The target is a VOC domain-containing protein.

Target sequence: MILGVDHVQITIPKGAEEEGKSFYCDILGLKEVEKPDSLKGRGGFWLEAGSLQVHVGTEEGFDRLSTKAHVAYQVEDISFWRDRLSENKIEIFDSVPIPGFERFEFRDPFGNRVEMIQEIK

Starting nanobody, numbered sequentially along the chain: QVQLVESGGGVVQTGDSLMLSCTVSGHTDDIVQMGWFRQTPRKQREFVAAISIQFNFKIYGNSVKGRFTVSRDNAKNMVYLRMNSLKPEDTAVYFCAVAGTIAYDAYNEKKYDYWGQGTQVTVSS

The two are predicted to dock like this:
């Protein structure tokens, strides 16, 4: 029986860890968690996102703008996130509506698609 | 107003390298993304490269990936395009452009607010 999702992985260019942390930790507010010693030599960094982890790996040659793959983050206050992304001059895209939810998309600094979603109660 | 001036164009041979520069002046405080486009007489403008100022995010058009490098100098409000392994197909007028947002689709020319006049690059066989 599959019990759930343990983590998700995204990638950034090799050597971009400082920029990645600036975005994901400072702007998005995710907390960095320590990688196991056996994996510390591979570059990248790990984040906590609620009960899941987001693993940020590194790779070259990936065309982030041509793929539909993305992560959707559940948020407590989507209006706050609209404002925070606007304050950082990041264009948001209002994707096709899902009934009962408010959501939007944007690009992280590396071109990865990112979604924020909130259930409307 | 924002003004953009390209320089560094010229005539070179296949396989040569060339570096273009773009100087951005005027009210630049709101500029967060800079890009390069190119145009031949018979085609629409083609995306070449873009770079974000805050995040140093670099994106390249497929036809130039691996050969061209975009970079910037924040202190001088300049953006550069280093072009290596030039081919006759790279012959075009090259324009720099800037935007006040980090665009969701950075290759879309309609997302750029200000444009330079262009500089000619000609690559001979």
């Amino acid at each position: 029986m599959i019990l759930g999702v343990d983590h998700v992985q995204i990638t950034i260019p090799k050597g971009a860890e400082e920029e990645g942390k600036s975005f994901y930790c400072d702007i998005l507010g995710l907390k960095e968690v320590e990688k196991p010693d056996s994996l510390k030599g591979r570059g990248g960094f790990w984040l906590e996102a609620g009960s899941l982890q987001v693993h940020v790996g590194t790779e070259e040659g990936f065309d982030r703008l041509s793929t539909k793959a993305h992560v959707a983050y559940q948020v407590e206050d989507i209006s706050f996130w609209r404002d925070r992304l606007s304050e950082n001059k990041i264009e948001i895209f209002d994707s096709v509506p899902i009934p009962g939810f408010e959501r939007f998309e944007f690009r992280d600094p590396f071109g990865n698609r990112v979604e924020m979603i909130q259930e409307i109660k | 107003q924002v003004q953009l001036v390209e320089s560094g164009g010229g005539v070179v041979q296949t396989g040569d390298s060339l570096m273009l520069s773009c100087t951005v002046s005027g009210h630049t405080d709101d500029i967060v993304q800079m890009g390069w486009f190119r145009q031949t007489p018979r085609k629409q403008r083609e995306f070449v490269a873009a770079i974000s100022i805050q995040f140093n995010f670099k994106i390249y058009g497929n036809s130039v990936k691996g050969r061209f490098t975009v970079s910037r100098d924040n202190a001088k409000n300049m953006v550069y395009l280093r072009m290596n392994s030039l081919k006759p197909e790279d012959t075009a007028v090259y324009f720099c452009a800037v935007a006040g947002t980090i665009a969701y689709d950075a290759y879309n020319e309609k997302k750029y607010d200000y444009w330079g006049q262009g500089t000619q690059v000609t690559v001979s066989s």

All structures and changes in binding described here are computed predictions, untested by experiment.

## Mutant 1

Phe55Ile has a negative predicted effect. In the starting binder, this CDR2 ring rests against the target's Phe23, Ile27 and Pro109. The mutant cannot be placed reliably on the target, perhaps because isoleucine covers this hydrophobic patch less well. The starting design remains the baseline.

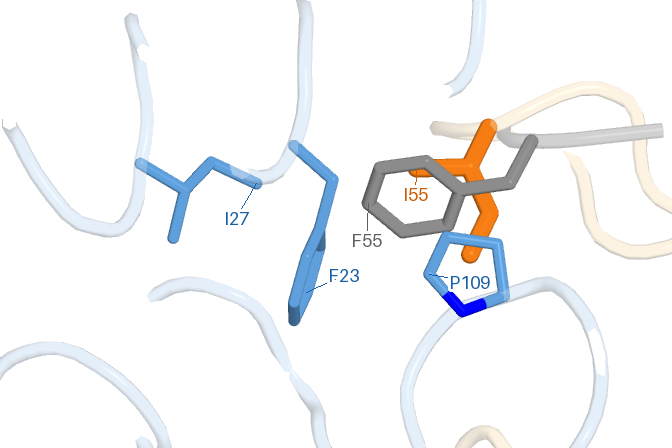
Phe55Ile beside target Phe23, Ile27 and Pro109, with the old side chain gray, the new one orange and target residues blue. Each close-up shows one of several predicted models, with close polar atoms joined by dashes; the text counts only contacts that most of the models share.

## Mutant 2

Asp30Asn + Tyr104Leu + Asp105Gly is predicted to be strongly negative, and its binding geometry is uncertain. In the baseline, Asp30 forms a salt bridge with target Lys89, while Tyr104 in CDR3 lies against target Phe93, Phe106 and Arg107 and hydrogen-bonds to Glu105 and Arg113. Losing the charge, ring and hydroxyl may outweigh any relief from removing Asp105 near target Glu91.

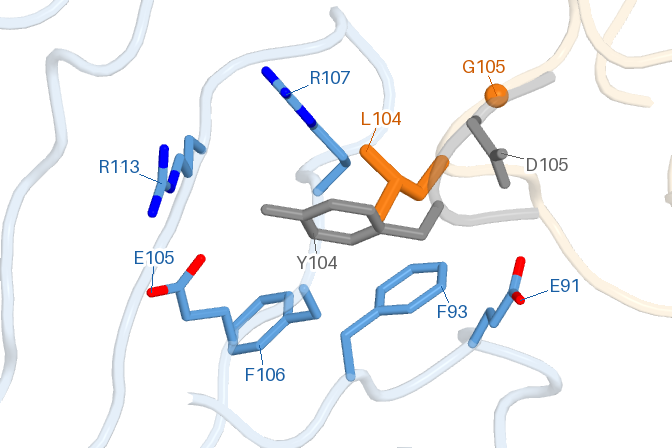
Tyr104Leu + Asp105Gly with target Glu91, Phe93, Glu105, Phe106, Arg107 and Arg113.

## Mutant 3

For Thr101Lys + Ala103Lys, the prediction is negative. The original CDR3 residues only graze the target, near its Lys89, Glu91 and Arg107. Two long, positive side chains might crowd the site or repel its basic residues, but there is no dependable model to check.

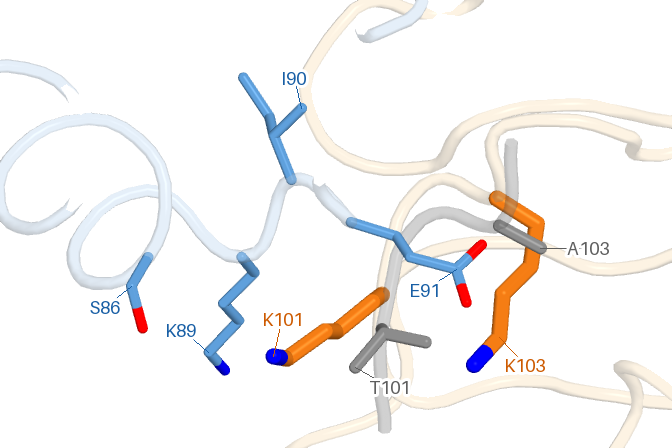
Thr101Lys + Ala103Lys near target Ser86, Lys89, Ile90 and Glu91.

## Mutant 4

Thr101Ile has a positive predicted effect and becomes the baseline. Where threonine made only glancing contact, isoleucine packs against target Glu91, probably burying more nonpolar surface. Elsewhere, binder Lys65 gains a salt bridge with target Asp63, while binder Tyr107 leaves target Leu65.

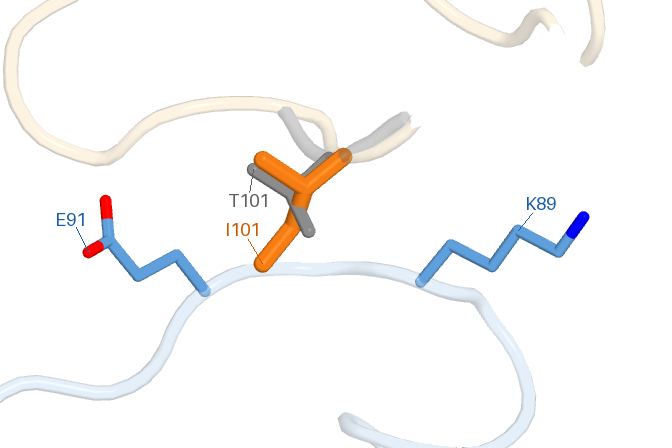
Thr101Ile beside target Lys89 and Glu91.

## Mutant 5

The predicted effect of Ile102Leu + Tyr104Ala is negative. Leucine keeps the backbone hydrogen bonds to target Lys89 and Glu91 and the contact with Ile90. Alanine retains only target Arg107 from tyrosine's broad footprint, making it the likelier cause, although this pair cannot establish that.

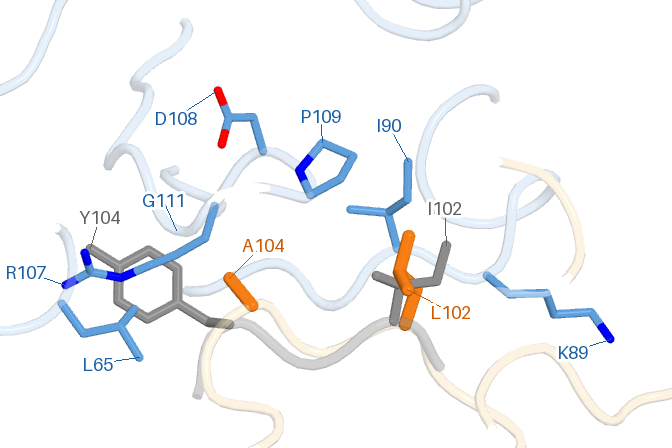
Ile102Leu + Tyr104Ala near target Lys89, Ile90 and Arg107, with the old binder overlaid on the new pose.

## Mutant 6

Asp30Trp + Asp105Gly comes out negative in the prediction. Asp30 in CDR1 only brushes target Lys89 in this baseline, and tryptophan finds no lasting partner. Glycine removes a like charge near target Glu91 but may loosen CDR3. The contacts alone do not explain the loss.

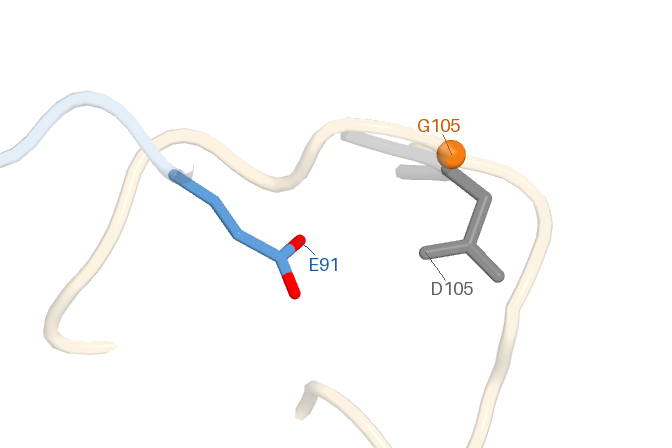
Asp105Gly beside target Glu91.

## Mutant 7

With Asn56Tyr + Ile102His, the predicted effect is neutral, so the baseline stays. Tyr56 reaches target Glu19. His102 keeps the backbone pairing, hydrogen-bonds to the backbone of target Arg107 and Asp108, and packs against Arg107 and Pro109 instead of Ile90. Binder Tyr104 stops packing against target Glu91, so gains and losses may cancel.

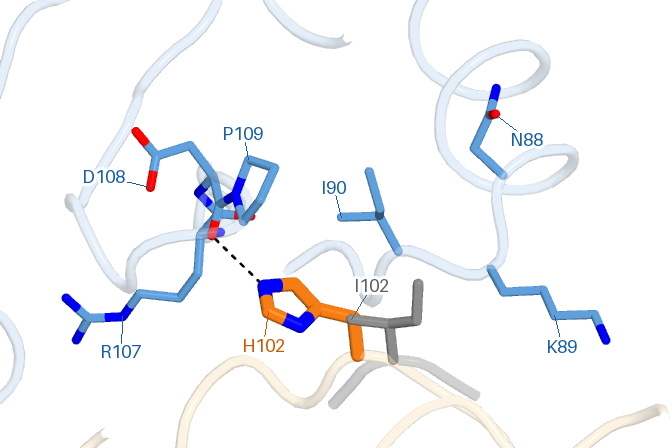
Ile102His among target Lys89, Ile90, Arg107, Asp108 and Pro109.

## Mutant 8

Asp29Ser + Asp30Glu + Phe55Thr gives a negative prediction. Both CDR1 positions stay at the fringe of target Lys89. Phe55, here against target Ile27 and Asn88, gives way to a threonine against Glu19 and Pro109, and binder Ile102 and Tyr104 lose some packing. As with Phe55Ile, losing the ring is a plausible cost.

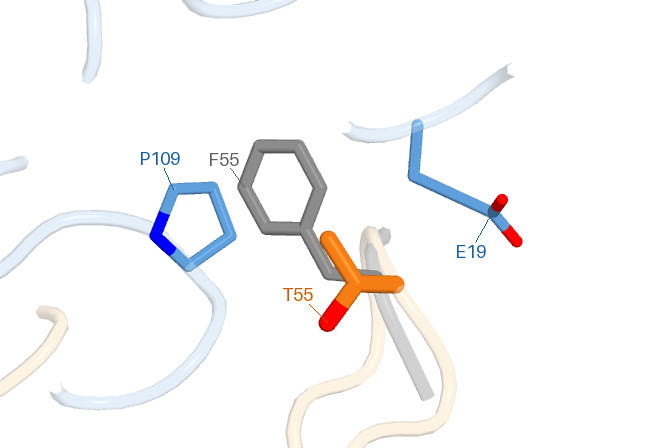
Phe55Thr near target Glu19 and Pro109, with the old binder overlaid on the new pose.

## Mutant 9

Phe57His + Asp105Asn + Ala106Arg is predicted to be positive, and all three replacements enter the baseline. His57 adds hydrogen bonds to the backbone of target Pro109 and Phe110, which a phenyl ring cannot make. Asn105 removes the negative charge near target Glu91.

Where alanine had no stable contact, Arg106 lies against target Leu65 and Pro109 and bonds to the backbone of Arg107, Asp108 and Pro109. Binder Tyr107 also engages target Asp63 and Leu65. The target's exposed backbone seems to suit hydrogen-bond donors, though no single replacement can take the credit.

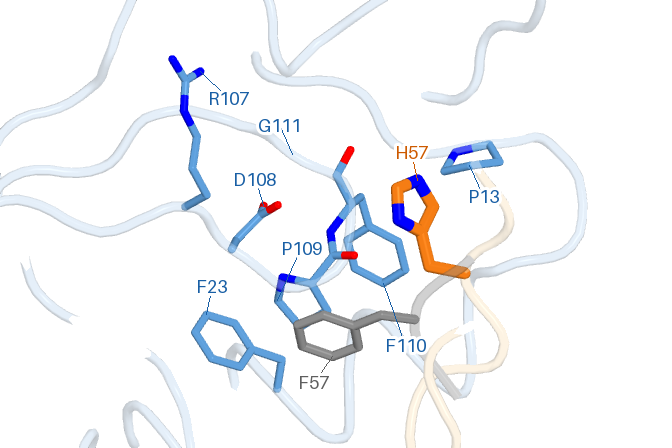
Phe57His with target Pro13, Phe23 and the stretch from Arg107 to Gly111.

## Mutant 10

A strongly negative effect is predicted for Ile59Arg + Ile101Val, with no trustworthy model of the complex. In the baseline, Ile59 touches target Leu65, and Ile101 touches target Ile90 and Glu91. Putting a charge into the first contact, shrinking the second, or both could be responsible.

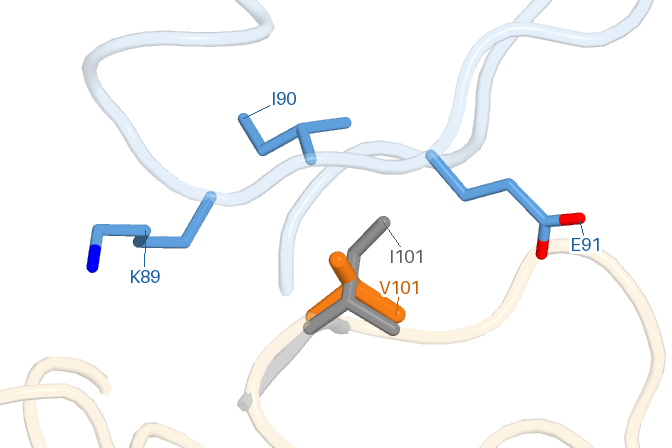
Ile101Val beside target Lys89, Ile90 and Glu91.

## Mutant 11

Ile101His + Arg106Gly has a strongly negative predicted effect, and its placement is unresolved. Glycine cannot reproduce arginine's reach to the target backbone, and histidine brings polarity where isoleucine lay against target Ile90 and Glu91. Either could matter.

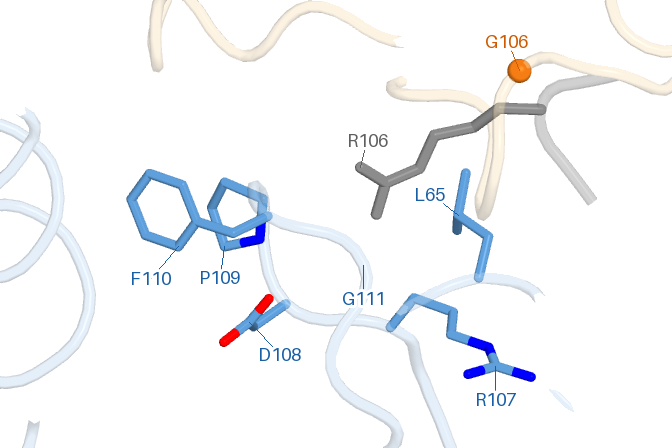
Arg106Gly near target Leu65 and Arg107 to Gly111, with the mutant overlaid on the earlier design's pose.

## Mutant 12

For Ile102Leu alone, the predicted effect is strongly positive, giving a new baseline. The backbone bonds to target Lys89 and Glu91 persist, and binder His57 loses its packing against target Pro109, so the contacts do not explain the gain. Moving the side-chain branch away from the backbone may improve the fit. The same replacement appeared in mutant 5, a reminder that a combination can hide a useful change.

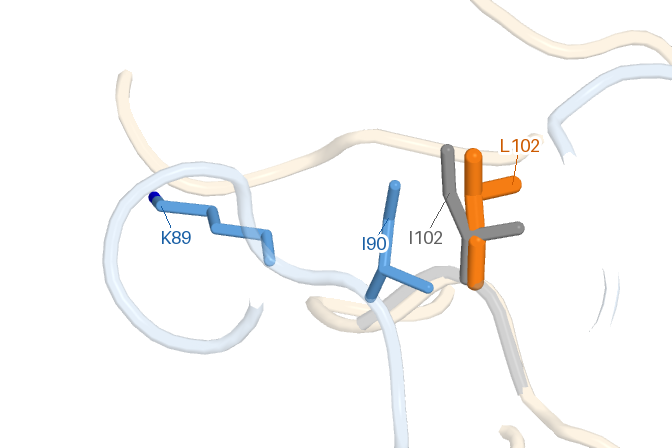
Ile102Leu beside target Lys89 and Ile90.

## Mutant 13

Ser52Asp + Gln54Arg + Tyr104Ala is neutral in the prediction and is not kept. Ala104 holds the backbone bond to target Glu91 and the contact with Phe93, but loses Glu105, Phe106 and Arg107. Asp52 finds no steady partner. Compensation may come from Arg54 bonding to the backbone of target Asn88, and from new packing by binder Asp30, His57 and Leu102.

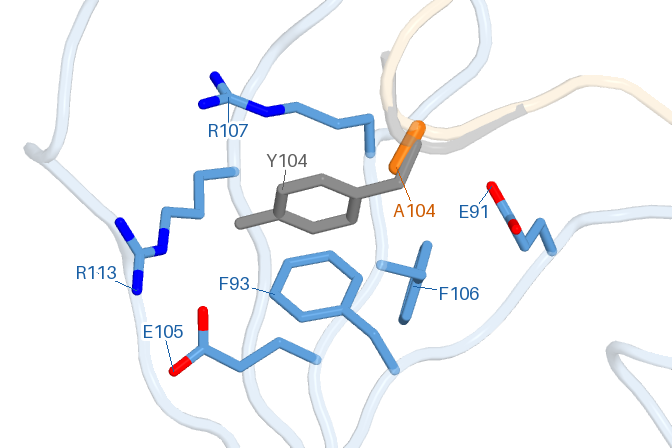
Tyr104Ala with target Glu91, Phe93, Glu105, Phe106, Arg107 and Arg113.

## Mutant 14

The prediction for Leu102Asn is strongly negative. Asparagine keeps the backbone pairing and even adds a hydrogen bond to the backbone of target Lys89. However, binder Arg106 loses target Leu65 and its bond to Arg107, and binder Tyr107 loses its bond to target Asp63. The added bond may not repay the cost of taking an amide out of water and shifting the loop.

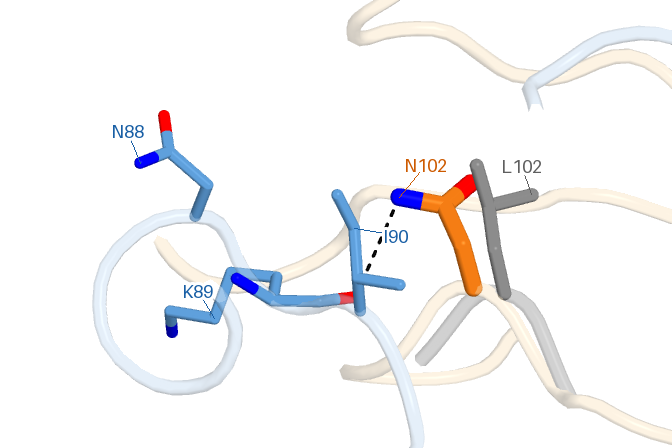
Leu102Asn beside target Asn88, Lys89 and Ile90.

## Mutant 15

Ile59Leu + Ile101Phe has a neutral predicted effect, leaving the baseline unchanged. Leu59 still meets target Leu65, while Phe101 keeps target Glu91 and exchanges Ile90 for Lys89. Both positions appear to tolerate another sizeable hydrophobic residue.

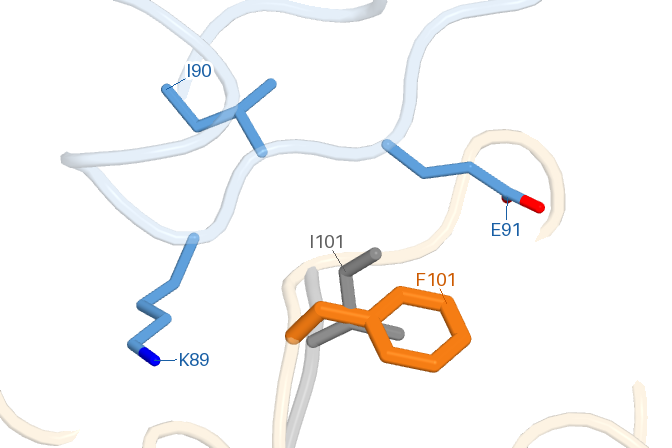
Ile101Phe beside target Lys89, Ile90 and Glu91.

## Mutant 16

Leu102Ala is predicted to be strongly negative, and no reliable bound arrangement emerges. Alanine could in principle make leucine's backbone bonds to target Lys89 and Glu91, so side-chain bulk probably helps hold this segment in place.

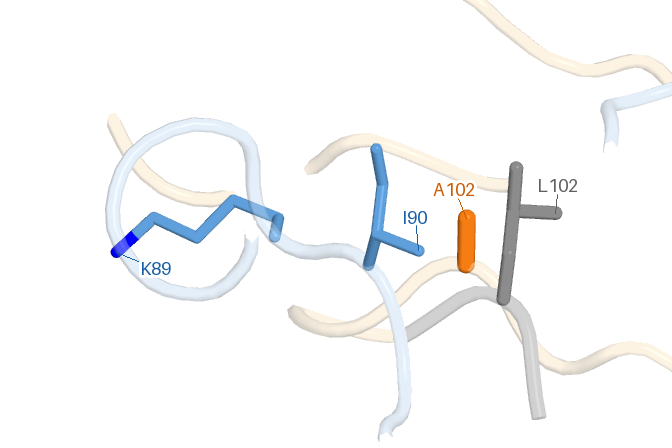
Leu102Ala beside target Lys89 and Ile90.

## Mutant 17

With Ile31Leu + Gly100Leu, the predicted effect is positive, and both replacements join the baseline. Before and after, position 31 has no stable target contact and position 100 only skims target Lys89. Binder Ile101 loses its packing against target Ile90. The contacts leave the gain unexplained, though the replacements may steady the binder's own loops.

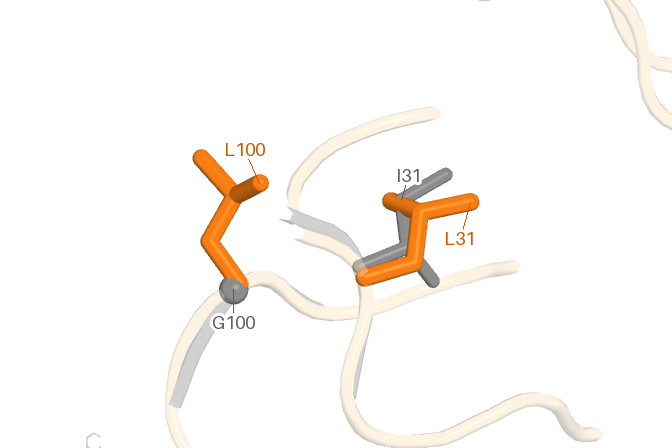
Ile31Leu + Gly100Leu, with no target residue near enough to be drawn.

## Mutant 18

Leu102Val gives a strongly negative prediction. The backbone bonds to target Lys89 and Glu91 survive, binder Ile101 regains target Ile90, and binder Tyr107 stops packing against target Asp63. These small shifts hardly account for so large an effect. Valine, like isoleucine, branches next to the backbone, which may suit this position poorly.

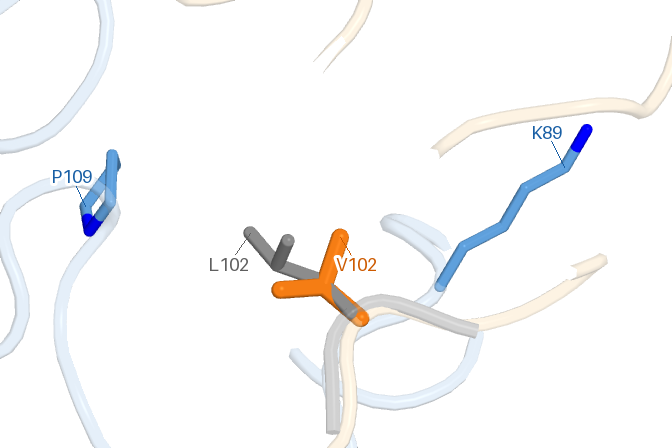
Leu102Val with target Lys89 and Pro109.

## The resulting design

The best design is mutant 17, with a strongly positive predicted effect relative to the start and a confidently modelled interface. It carries Ile31Leu + Phe57His + Gly100Leu + Thr101Ile + Ile102Leu + Asp105Asn + Ala106Arg.

Final sequence: QVQLVESGGGVVQTGDSLMLSCTVSGHTDDLVQMGWFRQTPRKQREFVAAISIQFNHKIYGNSVKGRFTVSRDNAKNMVYLRMNSLKPEDTAVYFCAVALILAYNRYNEKKYDYWGQGTQVTVSS

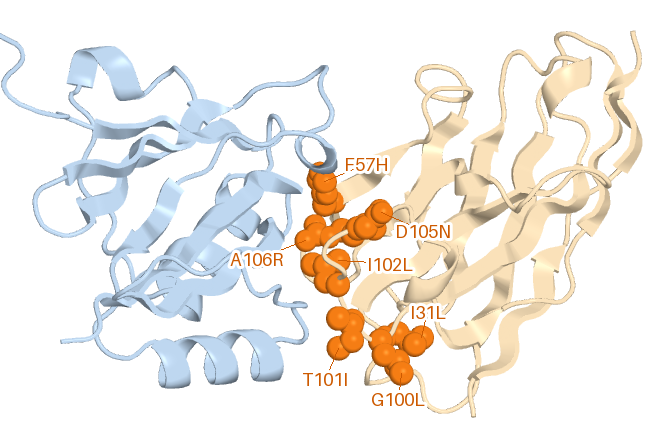
The whole final complex, with the target pale blue, the binder pale orange and side chains that differ from the start as orange spheres.

## What this target wants

The predictions favor a CDR3 that pairs its backbone with target Lys89 and Glu91 through position 102, where leucine clearly outperforms isoleucine, valine, alanine and asparagine. Beside it, they favor a sizeable hydrophobic residue at 101. Binder Tyr104 covers target Phe93 and Glu105 to Arg107, although its loss can apparently be offset. Binder Asp30 and Lys111 add salt bridges to target Lys89 and Glu91, respectively.

Around target Pro109, the favored binder offers an aromatic ring at 55 and hydrogen-bond donors, His57 and Arg106, whose benefit is seen only together with neutral Asn105. A hydrophobic residue at 59 and Tyr107 cover target Leu65. Leucines at binder positions 31 and 100 are favored as a pair, despite little direct contact.

The predictions argue most directly against giving up Leu102 or the ring at 55. On the weaker evidence of combined replacements, they also discourage positive charges at 59, 101 and 103, and glycine at 105 or 106.